The target was BbKI, a Kunitz-type serine protease inhibitor from Bauhinia bauhinioides. Its binding site was a patch of loops mixing hydrophobic, polar and charged side chains, and the binder was a helical minibinder of 93 residues.

Target sequence: SVVVDTNGQPVSNGADAYYLVPVSHGHAGLALAKIGNEAEPRAVVLDPHHRPGLPVRFESPLRINIIKESYFLNIKFGPSSSDSGVWDVIQQDPIGLAVKVTDTKSLLGPFKVEKEGEGYKIVYYPERGQTGLDIGLVHRNDKYYLAVKDGEPCVFKIRKATDE

Starting binder: MSRRRARRRFERLTRAFEDVIDDVRDPDTREYLRSLLRALVREIRRKARDRLSRRSVRRLHNFFAALMDMAVDESELADIRRRLERLKRRFVQ

The binder's second helix lay against target Pro61, Arg63, Ser106 and Leu107, while its third helix met target Leu62, Tyr71, Phe72, Leu108, Glu127 and Arg128. All structures and binding effects described here were computed, and none is an experimental finding.

The first step was A39F/E43Y/F63K/A66L. Binder Ala39 had grazed target Leu107, Glu43 had hydrogen-bonded to target Ser106 and the Leu107 backbone, Phe63 had rested on target Leu108 and Arg128, and Ala66 on target Phe72. By the model's reckoning, the variant was a far weaker binder than the starting design. It had no reliable pose, so no single substitution could be blamed.

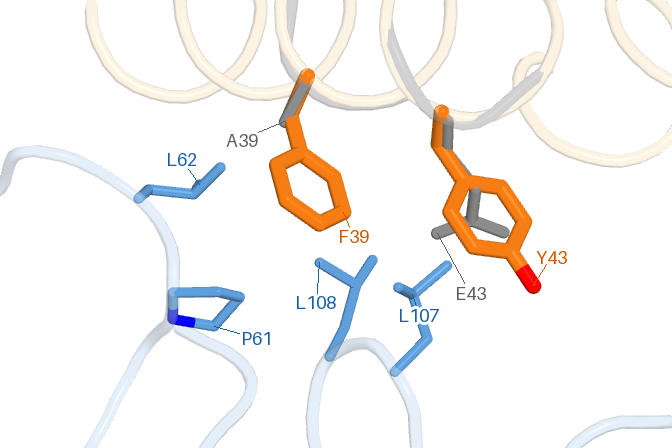
A39F/E43Y near target Pro61, Leu62, Leu107 and Leu108, with the old binder overlaid on the new pose, old side chains gray, new ones orange and target residues blue. In every panel, a dashed line is a polar contact in that particular model; a bond that most other predictions lack is treated as absent in the text.

Step two, A39W/E43Y/M70D, again replaced binder Ala39 and Glu43, along with Met70, which had nestled against target Leu62, Tyr71 and Leu108. Incorporating these substitutions was predicted to reduce affinity sharply. The binder could not be placed with confidence. Crowding at position 39, loss of the glutamate's hydrogen bonds or a charge among hydrophobic residues could each have contributed.

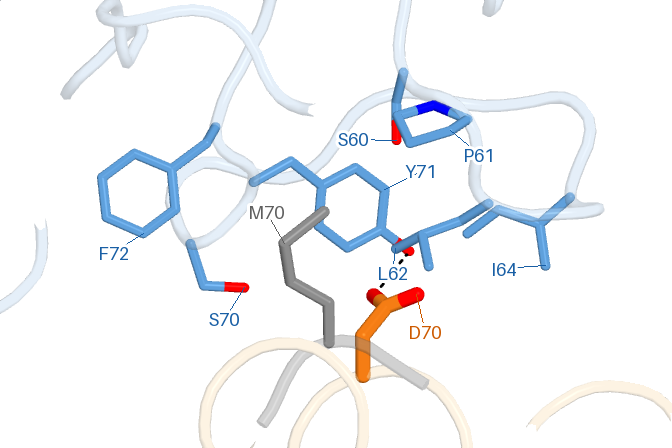
M70D beside target Leu62, Tyr71 and Phe72.

Step three, F63T/L67I/M70Q, changed binder Phe63 and Met70 together with Leu67, which had only brushed target Pro61 and Leu108. The binder carrying them was predicted to outperform the starting design, and it became the best design so far. Its Thr63 and Ile67 both packed against target Leu108, while Gln70 stayed on target Leu62 and Tyr71 and hydrogen-bonded to the Phe72 backbone. Closer packing or the added bond may have helped, but their effects were not separated.

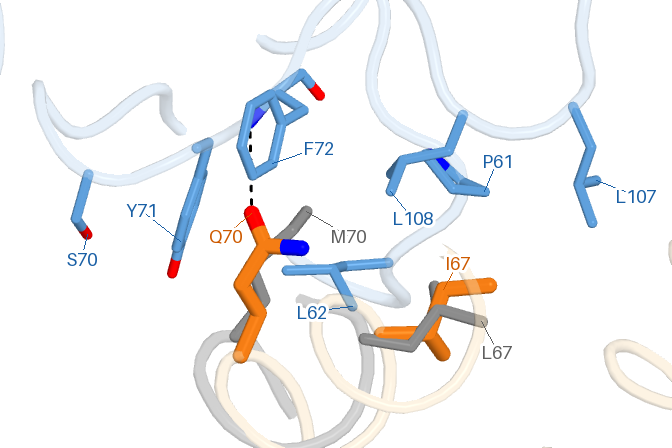
M70Q and L67I among target Leu62, Tyr71, Phe72 and Leu108.

Step four was T29Y/Y32W/T63V. Binder Thr29 had skimmed target Arg63, and Thr63 had touched target Leu108. Binder Tyr32 had lain against target Leu62 and Arg63 and hydrogen-bonded to the Pro61 backbone. The variant's predicted affinity was far lower than that of the best design so far. No dependable pose emerged, though two bulkier side chains near target Arg63 may have been hard to accommodate.

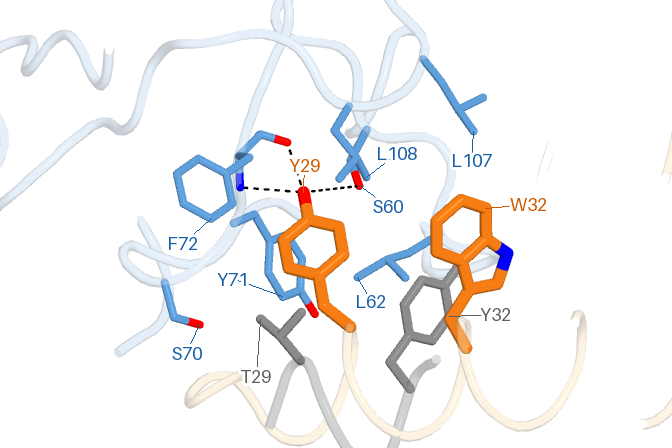
T29Y/Y32W, with the old binder overlaid on the new pose and target Leu62, Tyr71, Phe72 and Leu107 drawn.

In step five, D28E/I67L replaced binder Asp28, at the fringe of target Arg63, and Ile67, which sat on target Leu108. The result was modelled as about as tight a binder as the best design so far and was not kept. Binder Glu28 made a backbone hydrogen bond with target Arg63, and Leu67 still covered target Leu108, suggesting that either isomer could serve there.

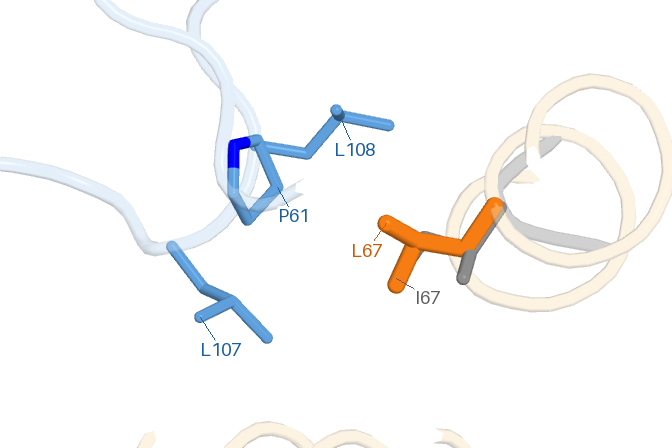
I67L near target Pro61, Leu107 and Leu108.

Step six, Y32E/R51D, changed binder Tyr32, which had bonded to the target's Pro61 backbone, and Arg51, a loop residue with no lasting target contact. For this variant, predicted affinity improved, and both substitutions were carried forward. Binder Glu32 kept the packing on target Leu62 and Arg63 and now hydrogen-bonded to the Arg63 backbone, while binder Asp51 stayed out of contact. An acid plausibly suited the neighboring arginine, although the binder's reduced positive charge might also have mattered.

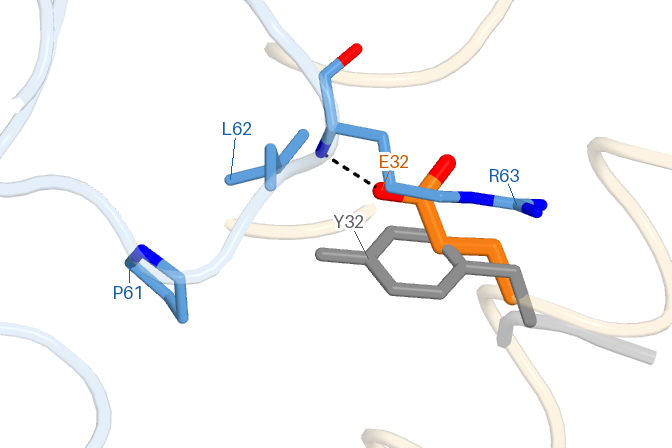
Y32E beside target Pro61, Leu62 and Arg63.

Step seven, E32W/A66V, replaced that glutamate and binder Ala66, which had rested on target Phe72. By the model's reckoning, this was a weaker binder than the best design so far. Binder Trp32 still packed on target Leu62 and Arg63 but lacked the backbone hydrogen bond. Binder Val66 added contact with target Leu108, while Gln70 moved its backbone bond from target Phe72 to Ser70. Extra hydrophobic bulk apparently did not make up for the glutamate.

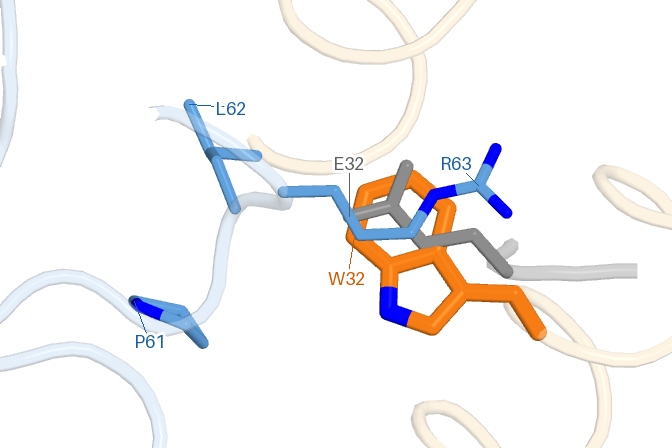
E32W beside target Pro61, Leu62 and Arg63.

Step eight was E32D/I67L/Q70M/R81L. Binder Glu32 and Gln70 had bonded to the target backbone at Arg63 and Phe72, Ile67 had touched target Leu108, and binder Arg81 had made no steady contact. Incorporating the set was predicted to reduce affinity. Binder Asp32 formed a salt bridge with target Arg63 but lost the backbone bond and the Leu62 contact, while binder Leu67 and Met70 both met target Leu108. Aspartate, one carbon shorter than glutamate, may have lacked the reach, though an effect of R81L could not be excluded.

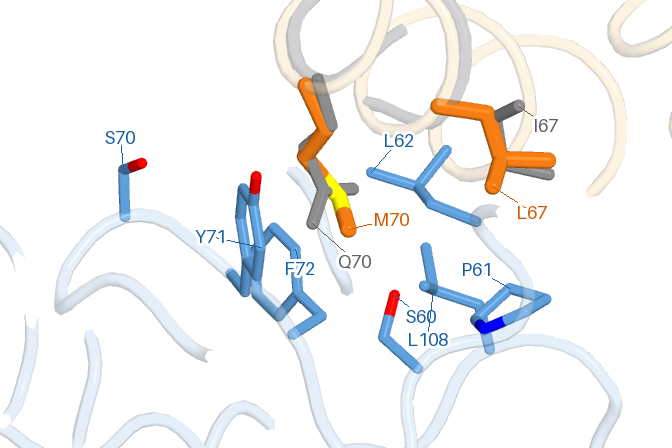
Q70M and I67L among target Leu62, Tyr71, Phe72 and Leu108.

Step nine was L36I/R59N/I67S. Binder Leu36 had packed against target Pro61 and Leu107, Arg59 had grazed target Glu127, and Ile67 had covered target Leu108. The binder carrying these substitutions was predicted to underperform the best design so far by a wide margin. All three new side chains made only glancing contact, and binder Gln70 lost its backbone bond. Isoleucine branches closer to the backbone than leucine, and serine is small and polar, so poorer hydrophobic packing was the likely cause.

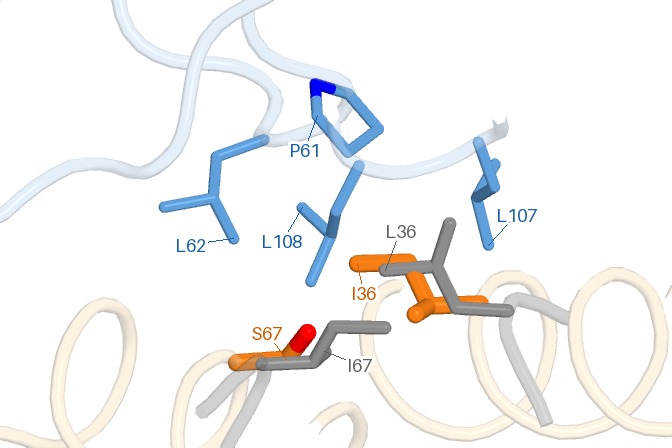
L36I and I67S near target Pro61, Leu62, Leu107 and Leu108.

Step ten, T29D/R59Y/Q70M, altered binder Thr29, by then without steady contact, Arg59 near target Glu127, and Gln70 on target Leu62 and Tyr71. The variant's computed affinity was similar to that of the best design so far, which was retained. Binder Tyr59 hydrogen-bonded to target Arg128, and Met70 traded the bond to target Phe72 for packing on Leu108, perhaps an even exchange.

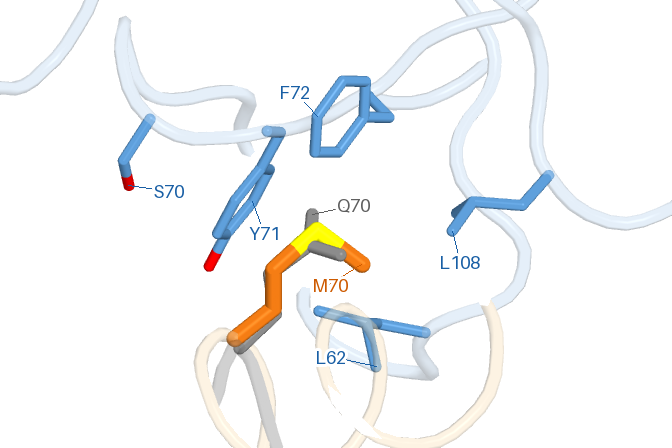
Q70M beside target Leu62, Tyr71, Phe72 and Leu108.

Step eleven applied only I67L/Q70M, at the binder positions touching target Leu108 and bonding to the Phe72 backbone. The resulting binder was predicted to be about as tight as the best design so far and was set aside. Its Leu67 remained on target Leu108, and Met70 spread across target Leu62, Tyr71, Phe72 and Leu108. The pair's neutrality suggested that the loss in step eight came from E32D, R81L or both.

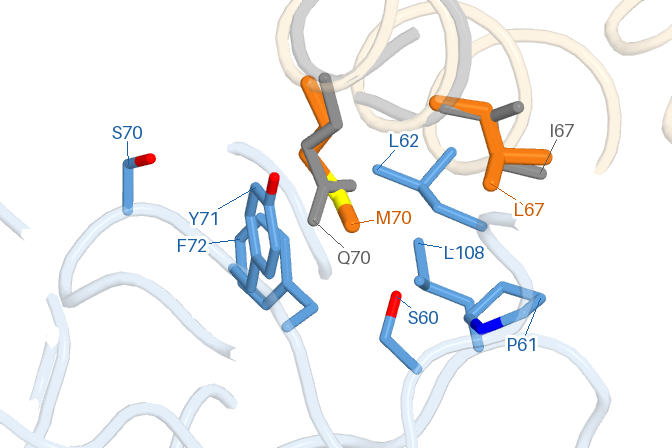
Q70M and I67L with target Pro61, Leu62, Tyr71, Phe72 and Leu108.

Step twelve was D28Q/E43Q/R59H. Binder Asp28 and Arg59 had lightly touched target Arg63 and Glu127, respectively, and Glu43 had lain on target Ser106 and bonded to the Leu107 backbone. For this variant, modelled affinity held roughly steady, and it was not adopted. Binder Gln43 kept that bond and added one to the backbone of target Lys105, while binder Lys47 lost its bond to target Ser106. Hydrogen bonding seemed to matter more than charge at position 43.

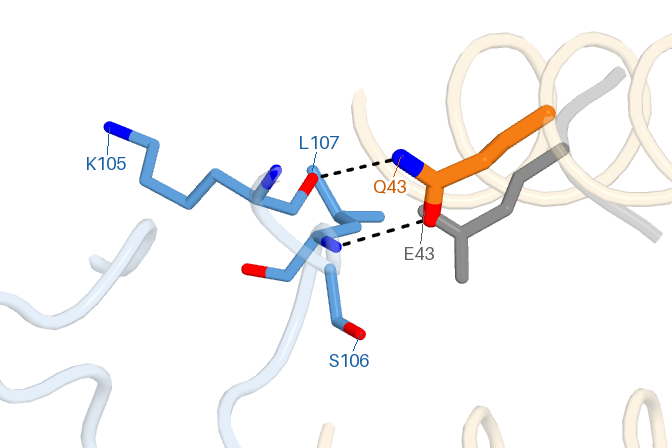
E43Q beside target Lys105, Ser106 and Leu107.

Step thirteen was S53D/T63D/Q70M/F91Y. Binder Thr63 had rested on target Leu108 and Gln70 had bonded to target Phe72, whereas binder Ser53 and Phe91 had no steady contacts. By the model's reckoning, the variant was a slightly stronger binder, and it became the best design so far. Its Asp63 stayed on target Leu108 and gained a salt bridge to Arg128, while Met70 packed on target Leu62, Tyr71 and Phe72. Binder Glu31 paired with target Arg63, and binder Arg58 replaced Arg55 as the partner of target Glu127. Better charge pairing may have explained the small gain, though no substitution was tested alone.

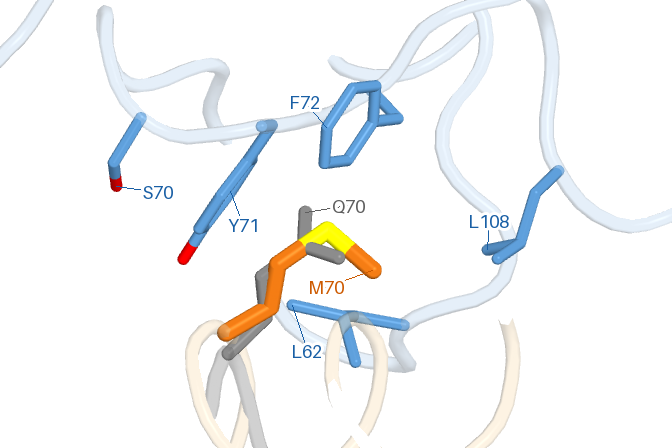
Q70M among target Leu62, Tyr71, Phe72 and Leu108.

Step fourteen, E32L/D53T/D63Y/D69E, replaced the binder acids facing target Arg63 and Arg128, plus binder Asp53 and Asp69, which lacked steady contacts. Incorporating these substitutions was predicted to reduce affinity. Binder Leu32 kept its packing without the backbone bond, and Glu31 lost its salt bridge. Binder Tyr63 lay on target Leu108, Glu127 and Arg128, with a hydrogen bond to the arginine in place of a salt bridge. Removing acids beside both target arginines probably outweighed the new contacts.

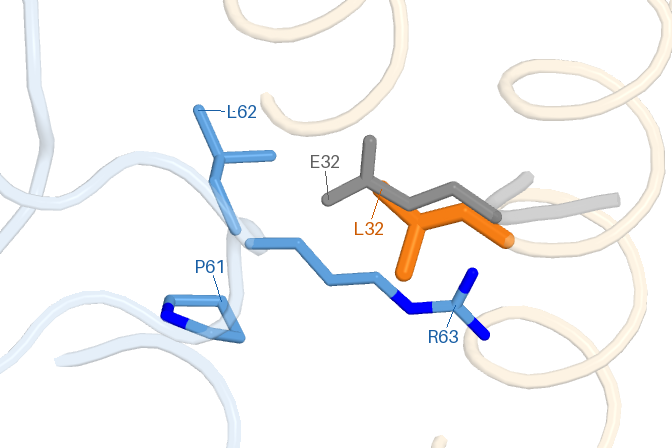
E32L beside target Pro61, Leu62 and Arg63.

The best design overall came from step thirteen and was predicted to bind far better than the starting design. It carried Y32E/R51D/S53D/F63D/L67I/F91Y, with position 70 back at methionine.

Final binder: MSRRRARRRFERLTRAFEDVIDDVRDPDTREELRSLLRALVREIRRKARDDLDRRSVRRLHNDFAAIMDMAVDESELADIRRRLERLKRRYVQ

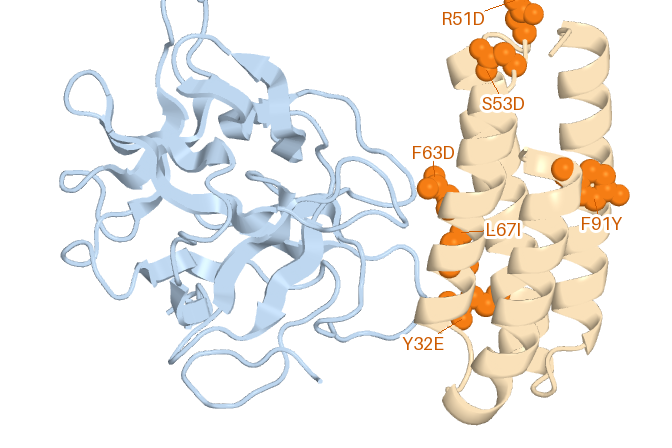
The whole final complex, with the target pale blue, the binder pale orange and side chains that differ from the start as orange spheres.

Taken together, the predictions favored a hydrophobic center with polar partners around it. In the center, binder Leu36, Ala39 and Leu40 covered target Pro61 and Leu107, and binder Ala66 fitted against target Phe72. Isoleucine or leucine at binder position 67 suited target Leu108, and methionine or glutamine at 70 suited target Leu62, Tyr71 and Phe72.

Around that center, they favored glutamate at binder position 32, long enough both to pack and to reach the target's Arg63 backbone, and glutamate or glutamine at 43 for the target's Leu107 backbone. A small polar residue served at binder position 63, with aspartate able to pair with target Arg128. Binder Glu31, Lys47 and Arg58 completed the rim at target Arg63, Ser106 and Glu127. Although tested only in combination, the changes to avoid were large aromatics at binder positions 29, 39 and 43, a shorter or hydrophobic replacement for Glu32, tyrosine in place of Asp63, and anything that loosened the packing at 36 and 67.